Reshaping an antibody against the Toprim domain of RecR

The surface this antibody covers is made of a ridge of loop and short helical turns, with a longer helix alongside. It mixes exposed hydrophobic side chains, glycine backbone and several acidic groups. It belongs to the Toprim domain of the recombination protein RecR from Pelodictyon phaeoclathratiforme.

Target sequence: SVICVVESPVDMLAFEKTGHYKGLYHVLHGVISPLDGIGPDDIKVRELLLRFTMPQSPAVREVVLALNPTIEGETTALYLSKLLKPLGIHVTKIARGIP

Starting antibody Fv: VH: QVQLQQSGPRLVRPSQTLSLTCAISGDSITSGNPEISWIRQSPSRGLEWLGRTFVWSVPLNDYAVSVKSRITVNPDTSRNQFTLQLNSVTPEDTALYYCARTTRIKSGGGRRFEYYWGQGTLVTVSS VL: QSALTQPASVSGSPGQSITISCTGTSSDVGAKNRVNWYQQHPDKAPKVLLYEVSKRPSGVSSRFSGSKSGNTASLTISGLQAEDQADYHCSSYTDSADWVFGGGTKLTVL

Predicted structure:
């Protein structure tokens, strides 16, 4: 299965309204923002990792990053890619503004 | 008390790789979501930001456009230090190089930052 | 060549107040409240005086204050003292996620 990672519940609802995605969601409730001193421990990154280490089916092998096209969103996407890819998880970023 | 101690060669030949180390005492490079930055200073260019590194569960580097094709910063958590490498240097890379640390403090009802700088390492690039 | 414009020099007498300007664009100084000021004495590393336009790190005197209007940030030093004689730099975060610096200002205390 696939997990779609979003920044906020509002973003999840917007993505859900497209009707094209039937998978799971993970809401980070924030973004990494170095200028504000907000790192991965200040948002729900650890909780995302737990979804891959749970002793259930190893069915989750893909993460889709649906973060906003801001400096902070791109920083968060880069961090998550570097964190998840070595774990054997396929990481895809949604092409914002491109179908 | 947090201190940043720099080391590295003072003379590097053109086309070689410049390598500088910044060792941190009095705190861990992994605690408090600290930012480690490299800045250099020369008479012709003044102060120039080269990039920053965050040492979270995985390190994240953000480099200045002017050097990003040539620069790498590697943290070493076991030695509580990080190393800058700048490839293919030219005489225009001659500068006083600084490492700096920014630490977030969550007290007093707000977000505050503290700053620590190394002593600087003068690197001359010439043949 | 500096991305941000500072006066090359300023001077003042002990006890006076002086202001140093730092002018950029709407893509840096004008974009966010992410302007820093640094004091640098000869042969010393820069020291951060202000961050986020006007915030002081621990140990920085309240004689140093900062403000911003449009694309120009200002550092004000009140009650000028002999030890304030130094170079002063500004920096700003940009819309390109870089930091850029001003050319520096030499402050002479008369």
């Amino acid at each position: 299965s696939v997990i779609c990672v979003v920044e906020s519940p509002v973003d999840m609802l917007a993505f859900e309204k497209t009707g094209h995605y039937k998978g799971l969601y993970h809401v980070l409730h924030g973004v990494i923002s170095p200028l504000d001193g907000i790192g991965p421990d200040d948002i729900k990154v650890r909780e995302l990792l737990l979804r891959f280490t749970m002793p259930q089916s190893p069915a989750v092998r893909e993460v889709v990053l649906a973060l906003n096209p801001t400096i902070e969103g791109e920083t968060t996407a880069l961090y998550l890619s570097k964190l998840l890819k070595p774990l054997g998880i396929h990481v895809t970023k949604i092409a914002r503004g491109i179908p | 008390q947090v201190q940043l101690q720099q080391s590295g060669p003072r003379l590097v030949r053109p086309s070689q790789t410049l390598s500088l180390t910044c060792a941190i005492s009095g705190d861990s490079i992994t605690s408090g979501n600290p930012e480690i930055s490299w800045i250099r200073q020369s008479p012709s260019r003044g102060l120039e930001w080269l990039g920053r590194t965050f040492v979270w569960s995985v390190p994240l580097n953000d480099y200045a456009v002017s050097v990003k094709s040539r620069i790498t910063v590697n943290p070493d958590t076991s030695r509580n230090q990080f190393t800058l490498q700048l490839n293919s240097v030219t005489p225009e890379d001659t500068a006083l190089y600084y490492c700096a640390r920014t630490t977030r403090i969550k007290s007093g009802g707000g977000r505050r930052f503290e700053y620590y700088w190394g002593q600087g390492t003068l690197v001359t690039v010439s043949s | 060549q500096s991305a941000l414009t500072q006066p090359a020099s300023v001077s003042g007498s002990p006890g006076q107040s002086i202001t140093i300007s730092c002018t950029g664009t709407s893509s840096d100084v004008g974009a966010k409240n992410r302007v820093n000021w640094y004091q640098q004495h000869p042969d010393k590393a820069p020291k951060v005086l202000l961050y986020e336009v006007s915030k002081r790190p621990s140990g920085v005197s309240s004689r140093f204050s900062g403000s911003k209007s449009g694309n120009t940030a200002s550092l004000t030093i009140s009650g000028l003292q002999a030890e304030d004689q130094a170079d002063y730099h500004c920096s700003s975060y940009t819309d390109s996620a870089d930091w850029v610096f001003g050319g520096g200002t030499k402050l002479t205390v008369l």

All structures and outcomes here are computed, with each change judged from a predicted interface and nothing measured. HC and LC mark the antibody's heavy and light chains, each numbered sequentially. Every mutant is built on, and compared with, the incumbent, the best design so far.

Might the LC alanine 97 to asparagine mutant be expected to bind more poorly? Result: No, predicted binding is similar, and the starting design stays. Both side chains rest against target Ile71 from CDR-L3, and the added amide finds no new partner.

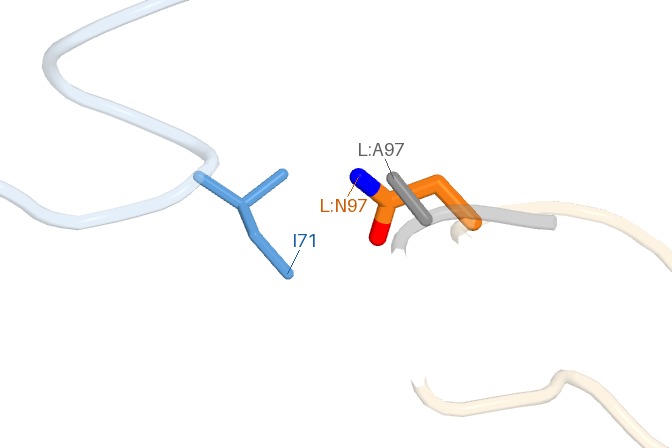
LC alanine 97 to asparagine beside target Ile71, with the old side chain gray, the new one orange and the target blue. Here and below, any dashes link polar atoms that lie close in one sampled model; the text goes by what most predictions agree on, which may be fewer bonds.

How does HC arginine 104 to tyrosine, with LC arginine 34 to lysine, look for binding? Result: Unremarkable, with predicted binding about level, so neither is kept. HC Tyr104 preserves the hydrogen bond to the target's Gly37 backbone and trades a salt bridge with target Asp42 for a hydrogen bond. LC Lys34, still positive, still pairs with target Asp36.

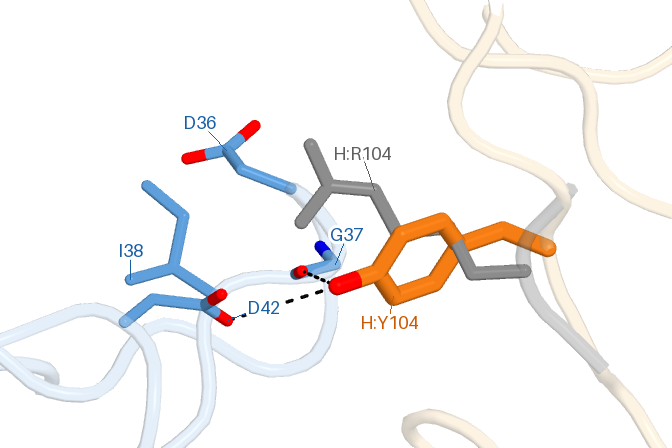
HC arginine 104 to tyrosine, with target Asp36, Gly37, Ile38 and Asp42.

Do HC tryptophan 56 to tyrosine and LC serine 96 to valine make a better binder? Result: Yes, they are predicted to, and both are carried forward. The smaller ring in CDR-H2 meets the same target residues, Ile32, Gly39, Pro40 and Tyr79. LC position 96 has no lasting contact either way, while LC Ala97 and LC Trp99 lose their packing, so the contacts leave the gain unexplained.

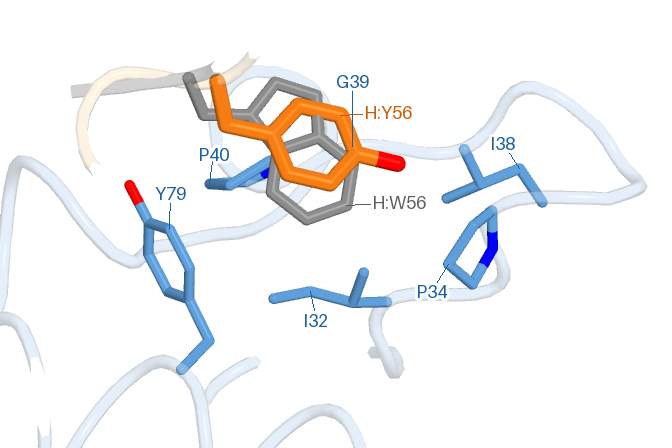
HC tryptophan 56 to tyrosine among target Ile32, Gly39, Pro40 and Tyr79.

Would a mutant with HC valine 58 to phenylalanine and LC arginine 34 to tyrosine outcompete the incumbent? Result: No, it is predicted to lose badly. In the incumbent, HC Val58 lies against target Tyr79, Lys82 and Leu83, and LC Arg34 forms a salt bridge with target Asp36. Extra bulk or lost charge could be responsible, but the mutant cannot be placed reliably on the target.

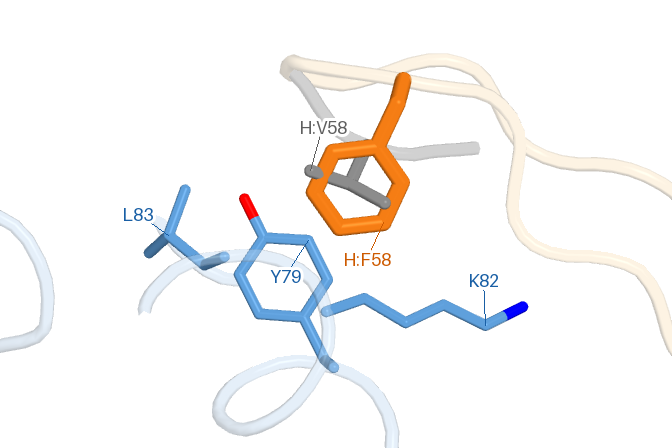
HC valine 58 to phenylalanine, with target Tyr79, Lys82 and Leu83.

Might LC tryptophan 99 to leucine be expected to weaken binding? Result: No, better binding is predicted, and this mutant becomes the incumbent. Neither side chain holds a contact with the target at this stage. The benefit may be indirect, perhaps in how CDR-L3 settles around a smaller residue.

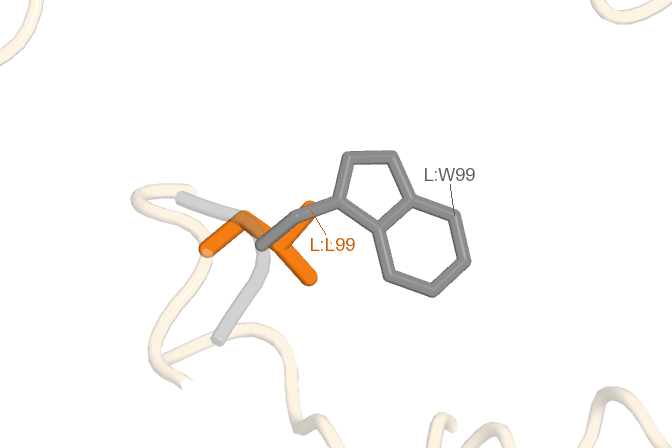
LC tryptophan 99 to leucine, with no target residue near enough to show.

How does HC tyrosine 56 to tryptophan, with HC serine 57 to glutamate, look for binding? Result: Poor, as predicted binding deteriorates sharply. Tryptophan keeps the tyrosine's partners and adds target Pro34, but HC Phe54 comes away from target Leu35. The glutamate, like the serine, only grazes target Tyr79. Either the larger ring or the new charge may unsettle the loop.

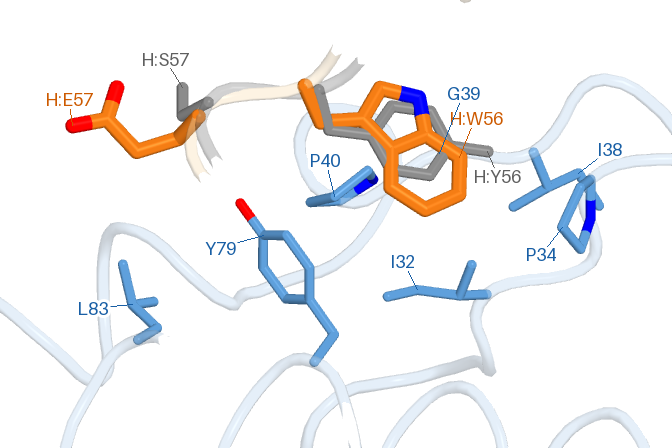
HC tyrosine 56 to tryptophan and serine 57 to glutamate, near target Ile32, Pro34, Pro40 and Tyr79.

Does HC phenylalanine 54 to lysine make a better binder? Result: No, a far worse one is predicted. The ring covers target Pro34 and Leu35, whereas lysine reaches only the proline. A flexible, charged side chain is probably a poor cover for this hydrophobic patch.

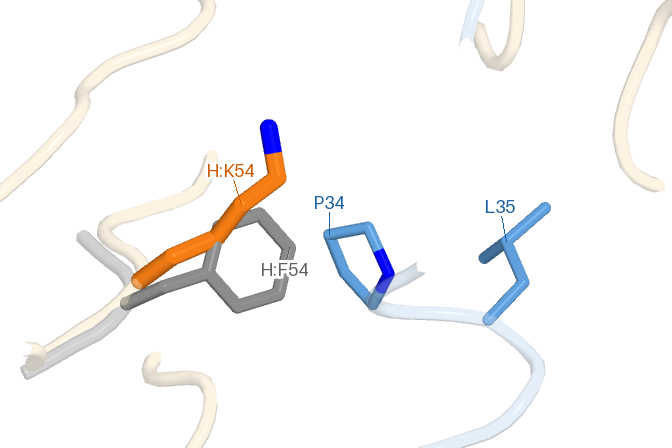
HC phenylalanine 54 to lysine beside target Pro34 and Leu35.

Would the LC valine 96 to serine mutant outcompete the incumbent? Result: Plausibly not, since they are modelled as evenly matched, and valine stays. Serine gives up only a faint touch on target Ile71. This suggests that HC Tyr56 supplied the gain when it arrived together with the valine.

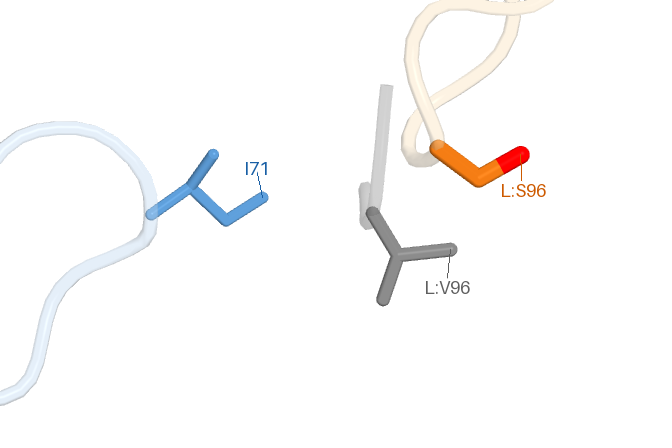
LC valine 96 to serine near target Ile71.

Might HC serine 57 to isoleucine, with HC valine 58 to leucine, be expected to weaken binding? Result: Yes, much poorer binding is expected. HC Ile57 still only brushes target Tyr79. HC Leu58 keeps valine's partners and adds a backbone hydrogen bond to that tyrosine, yet HC Tyr56 loses target Ile32. The bulkier pair may shift CDR-H2 at a cost the new bond cannot repay.

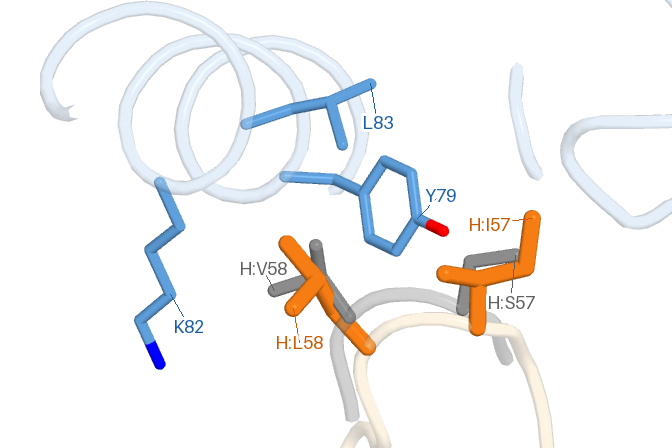
HC serine 57 to isoleucine and valine 58 to leucine, with target Tyr79, Lys82 and Leu83.

How does HC tyrosine 56 to phenylalanine, with HC arginine 104 to glutamate, look for binding? Result: Poor, with a steep predicted decline. No dependable bound structure emerges. One change removes a hydroxyl and the other puts a negative charge near target Asp36 and Asp42. Repulsion is plausible, but the two effects cannot be separated.

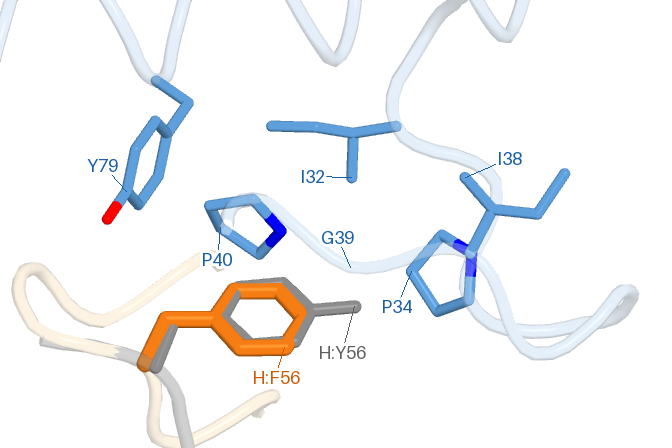
HC tyrosine 56 to phenylalanine among target Ile32, Gly39, Pro40 and Tyr79.

Does LC valine 96 to alanine make a better binder? Result: No, it is predicted to be no different, and valine remains. As with serine, only a glancing contact with target Ile71 disappears, so this position seems to contribute little.

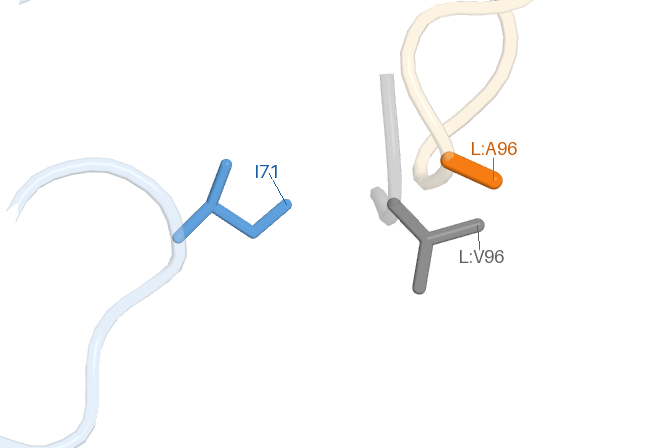
LC valine 96 to alanine near target Ile71.

Would the HC proline 34 to alanine mutant outcompete the incumbent? Result: No, it is expected to lose by a wide margin. Neither residue has a persistent target contact, but neighbouring HC Asn33 loses its hydrogen bonds to target Gly37 and Asp42, and HC Phe54 leaves target Leu35. New links from HC Pro59 to target Lys82 and from HC Lys106 to target Asp42 do not compensate. Proline's rigid ring probably holds CDR-H1 in shape.

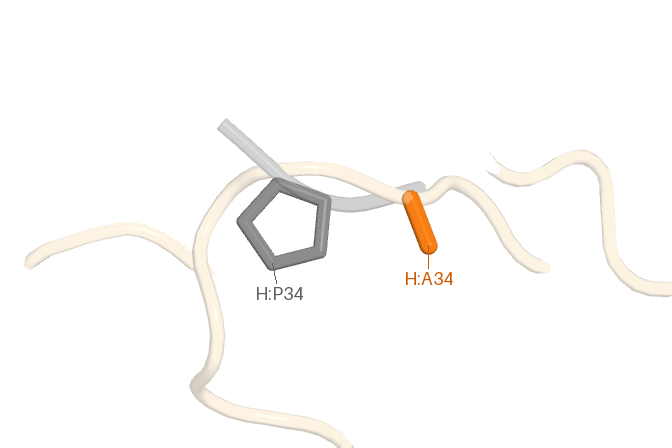
HC proline 34 to alanine, with no target residue close enough to draw.

Might HC arginine 104 to threonine, with LC alanine 97 to asparagine, be expected to weaken binding? Result: No, predicted binding improves, and both changes join the incumbent. HC Thr104 stays against target Gly37 without arginine's hydrogen bond, while HC Lys106 gains a salt bridge to target Asp42. LC Asn97 packs against target Leu35 and Ile71, where alanine only skimmed the leucine. HC Arg52 also reaches target Leu35, and HC Tyr56 exchanges target Ile32 for Pro34. The asparagine alone was neutral in the starting design, but the background now differs, so neither change can claim the credit.

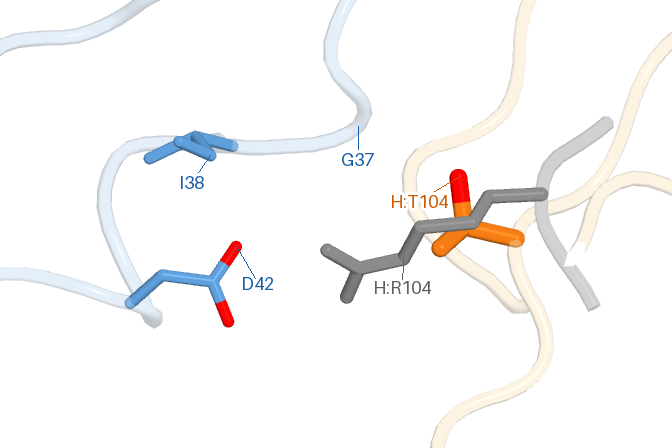
HC arginine 104 to threonine, with target Gly37, Ile38 and Asp42.

How does HC valine 58 to tryptophan, with LC glutamate 52 to methionine, look for binding? Result: Poor, as modelled binding falls a long way. Methionine removes a like charge near target Asp36, and tryptophan keeps valine's partners. However, HC Arg111 loses its hydrogen bond to target Asp36, LC Lys32 its salt bridge to target Glu72, and LC Arg34 its packing against target Leu35. The large ring may tilt the antibody, though the methionine could also contribute.

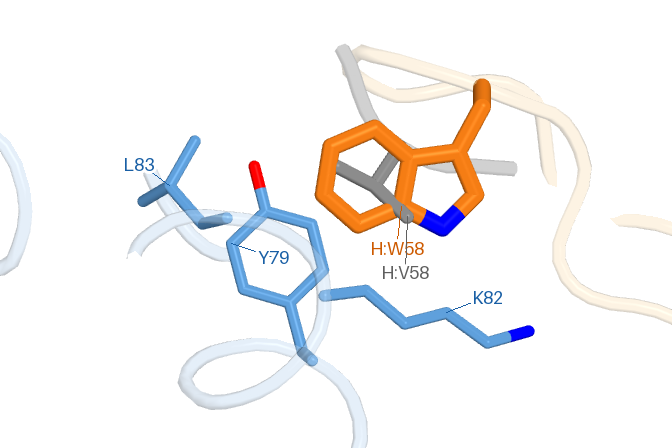
HC valine 58 to tryptophan, with target Tyr79, Lys82 and Leu83.

Do HC glutamate 35 to glutamine and HC threonine 104 to valine make a better binder? Result: No, the prediction is much the same, and neither is kept. Both preserve side-chain shape, with HC Gln35 still at the fringe of target Leu35 and HC Val104 still against target Gly37. HC Arg111 moves its hydrogen bond from the backbone of target Asp36 to that of Gly37, and HC Arg52 lets go of target Leu35.

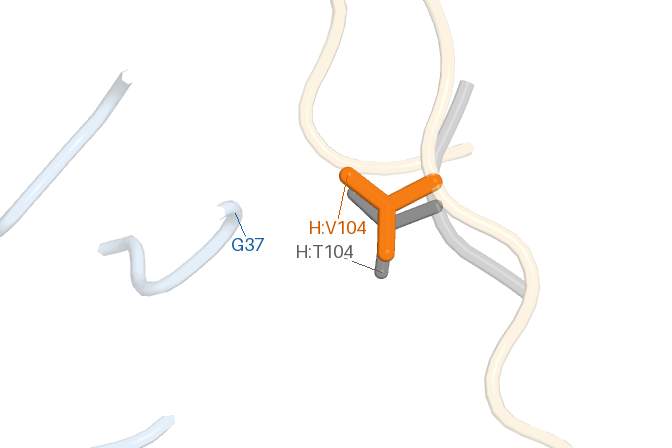
HC threonine 104 to valine beside target Gly37.

Would a mutant with HC arginine 52 to isoleucine and HC phenylalanine 54 to glycine outcompete the incumbent? Result: No, it is predicted to fall far behind. Both original residues lie against target Leu35, and the ring also covers target Pro34. The mutant's placement is too uncertain to read contacts from, but losing that cover is a likely cause, in line with the earlier lysine at HC position 54.

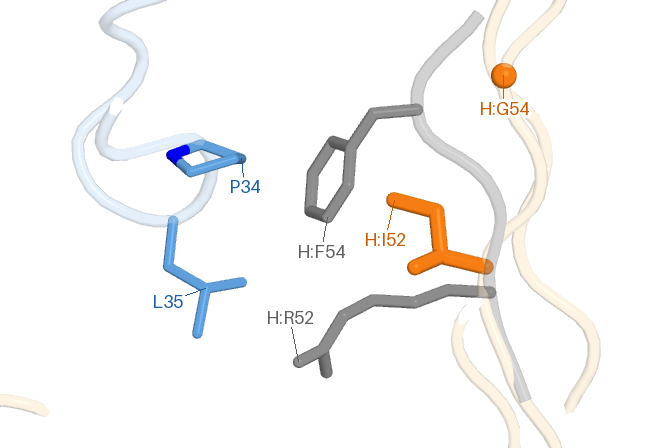
HC arginine 52 to isoleucine and phenylalanine 54 to glycine, overlaid on the earlier design's pose beside target Pro34 and Leu35.

Might HC phenylalanine 113 to lysine, with LC asparagine 97 to tyrosine, be expected to weaken binding? Result: No, similar binding is predicted, and the incumbent stands. HC Lys113 replaces packing against target Asp36 and Gly37 with a hydrogen bond to the target's Leu35 backbone. LC Tyr97 keeps the asparagine's partners and adds target Pro34. With contacts also shifting in CDR-H2, gains and losses may simply cancel.

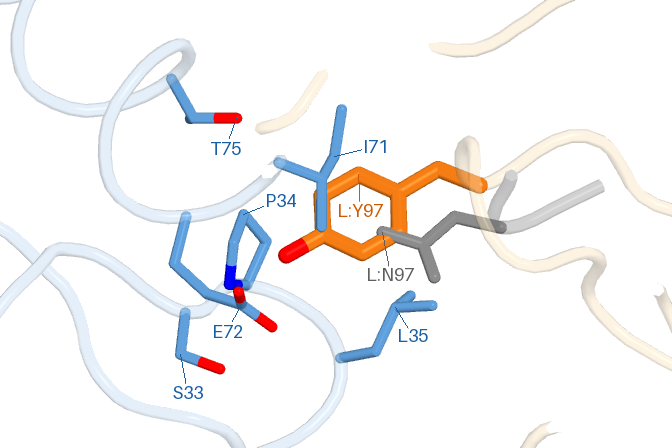
LC asparagine 97 to tyrosine near target Pro34, Leu35, Ile71 and Thr75.

The best design overall carries HC Tyr56, HC Thr104, LC Val96, LC Asn97 and LC Leu99, and it is predicted to bind far better than the start.

Final sequence: VH: QVQLQQSGPRLVRPSQTLSLTCAISGDSITSGNPEISWIRQSPSRGLEWLGRTFVYSVPLNDYAVSVKSRITVNPDTSRNQFTLQLNSVTPEDTALYYCARTTTIKSGGGRRFEYYWGQGTLVTVSS VL: QSALTQPASVSGSPGQSITISCTGTSSDVGAKNRVNWYQQHPDKAPKVLLYEVSKRPSGVSSRFSGSKSGNTASLTISGLQAEDQADYHCSSYTDVNDLVFGGGTKLTVL

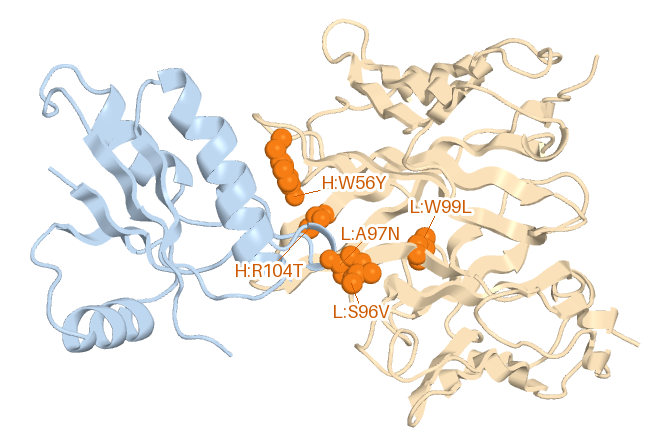
The whole final complex, with the target pale blue, the antibody pale orange and the side chains that differ from the start as orange spheres.

For this target, the predictions favor a closely fitted CDR-H2. That means phenylalanine at HC 54 over target Pro34 and Leu35, tyrosine at HC 56 against target Pro40 and Tyr79, and a compact valine at HC 58 on the helix. Around the acidic residues, the favored design has positive partners: LC Arg34 for target Asp36, HC Lys106 for target Asp42 and LC Lys32 for target Glu72. HC Asn33 bonds to the target's Gly37 backbone, and behind the contacts the predictions prefer proline at HC 34 and leucine over tryptophan at LC 99.

There is more freedom at LC 96, LC 97 and HC 104, where threonine and valine both appear to fit. The predictions argue against removing the ring at HC 54 or the proline at HC 34. They also caution against larger residues at HC 57 and 58 and an acid at HC 104, although each of those appears only alongside another change.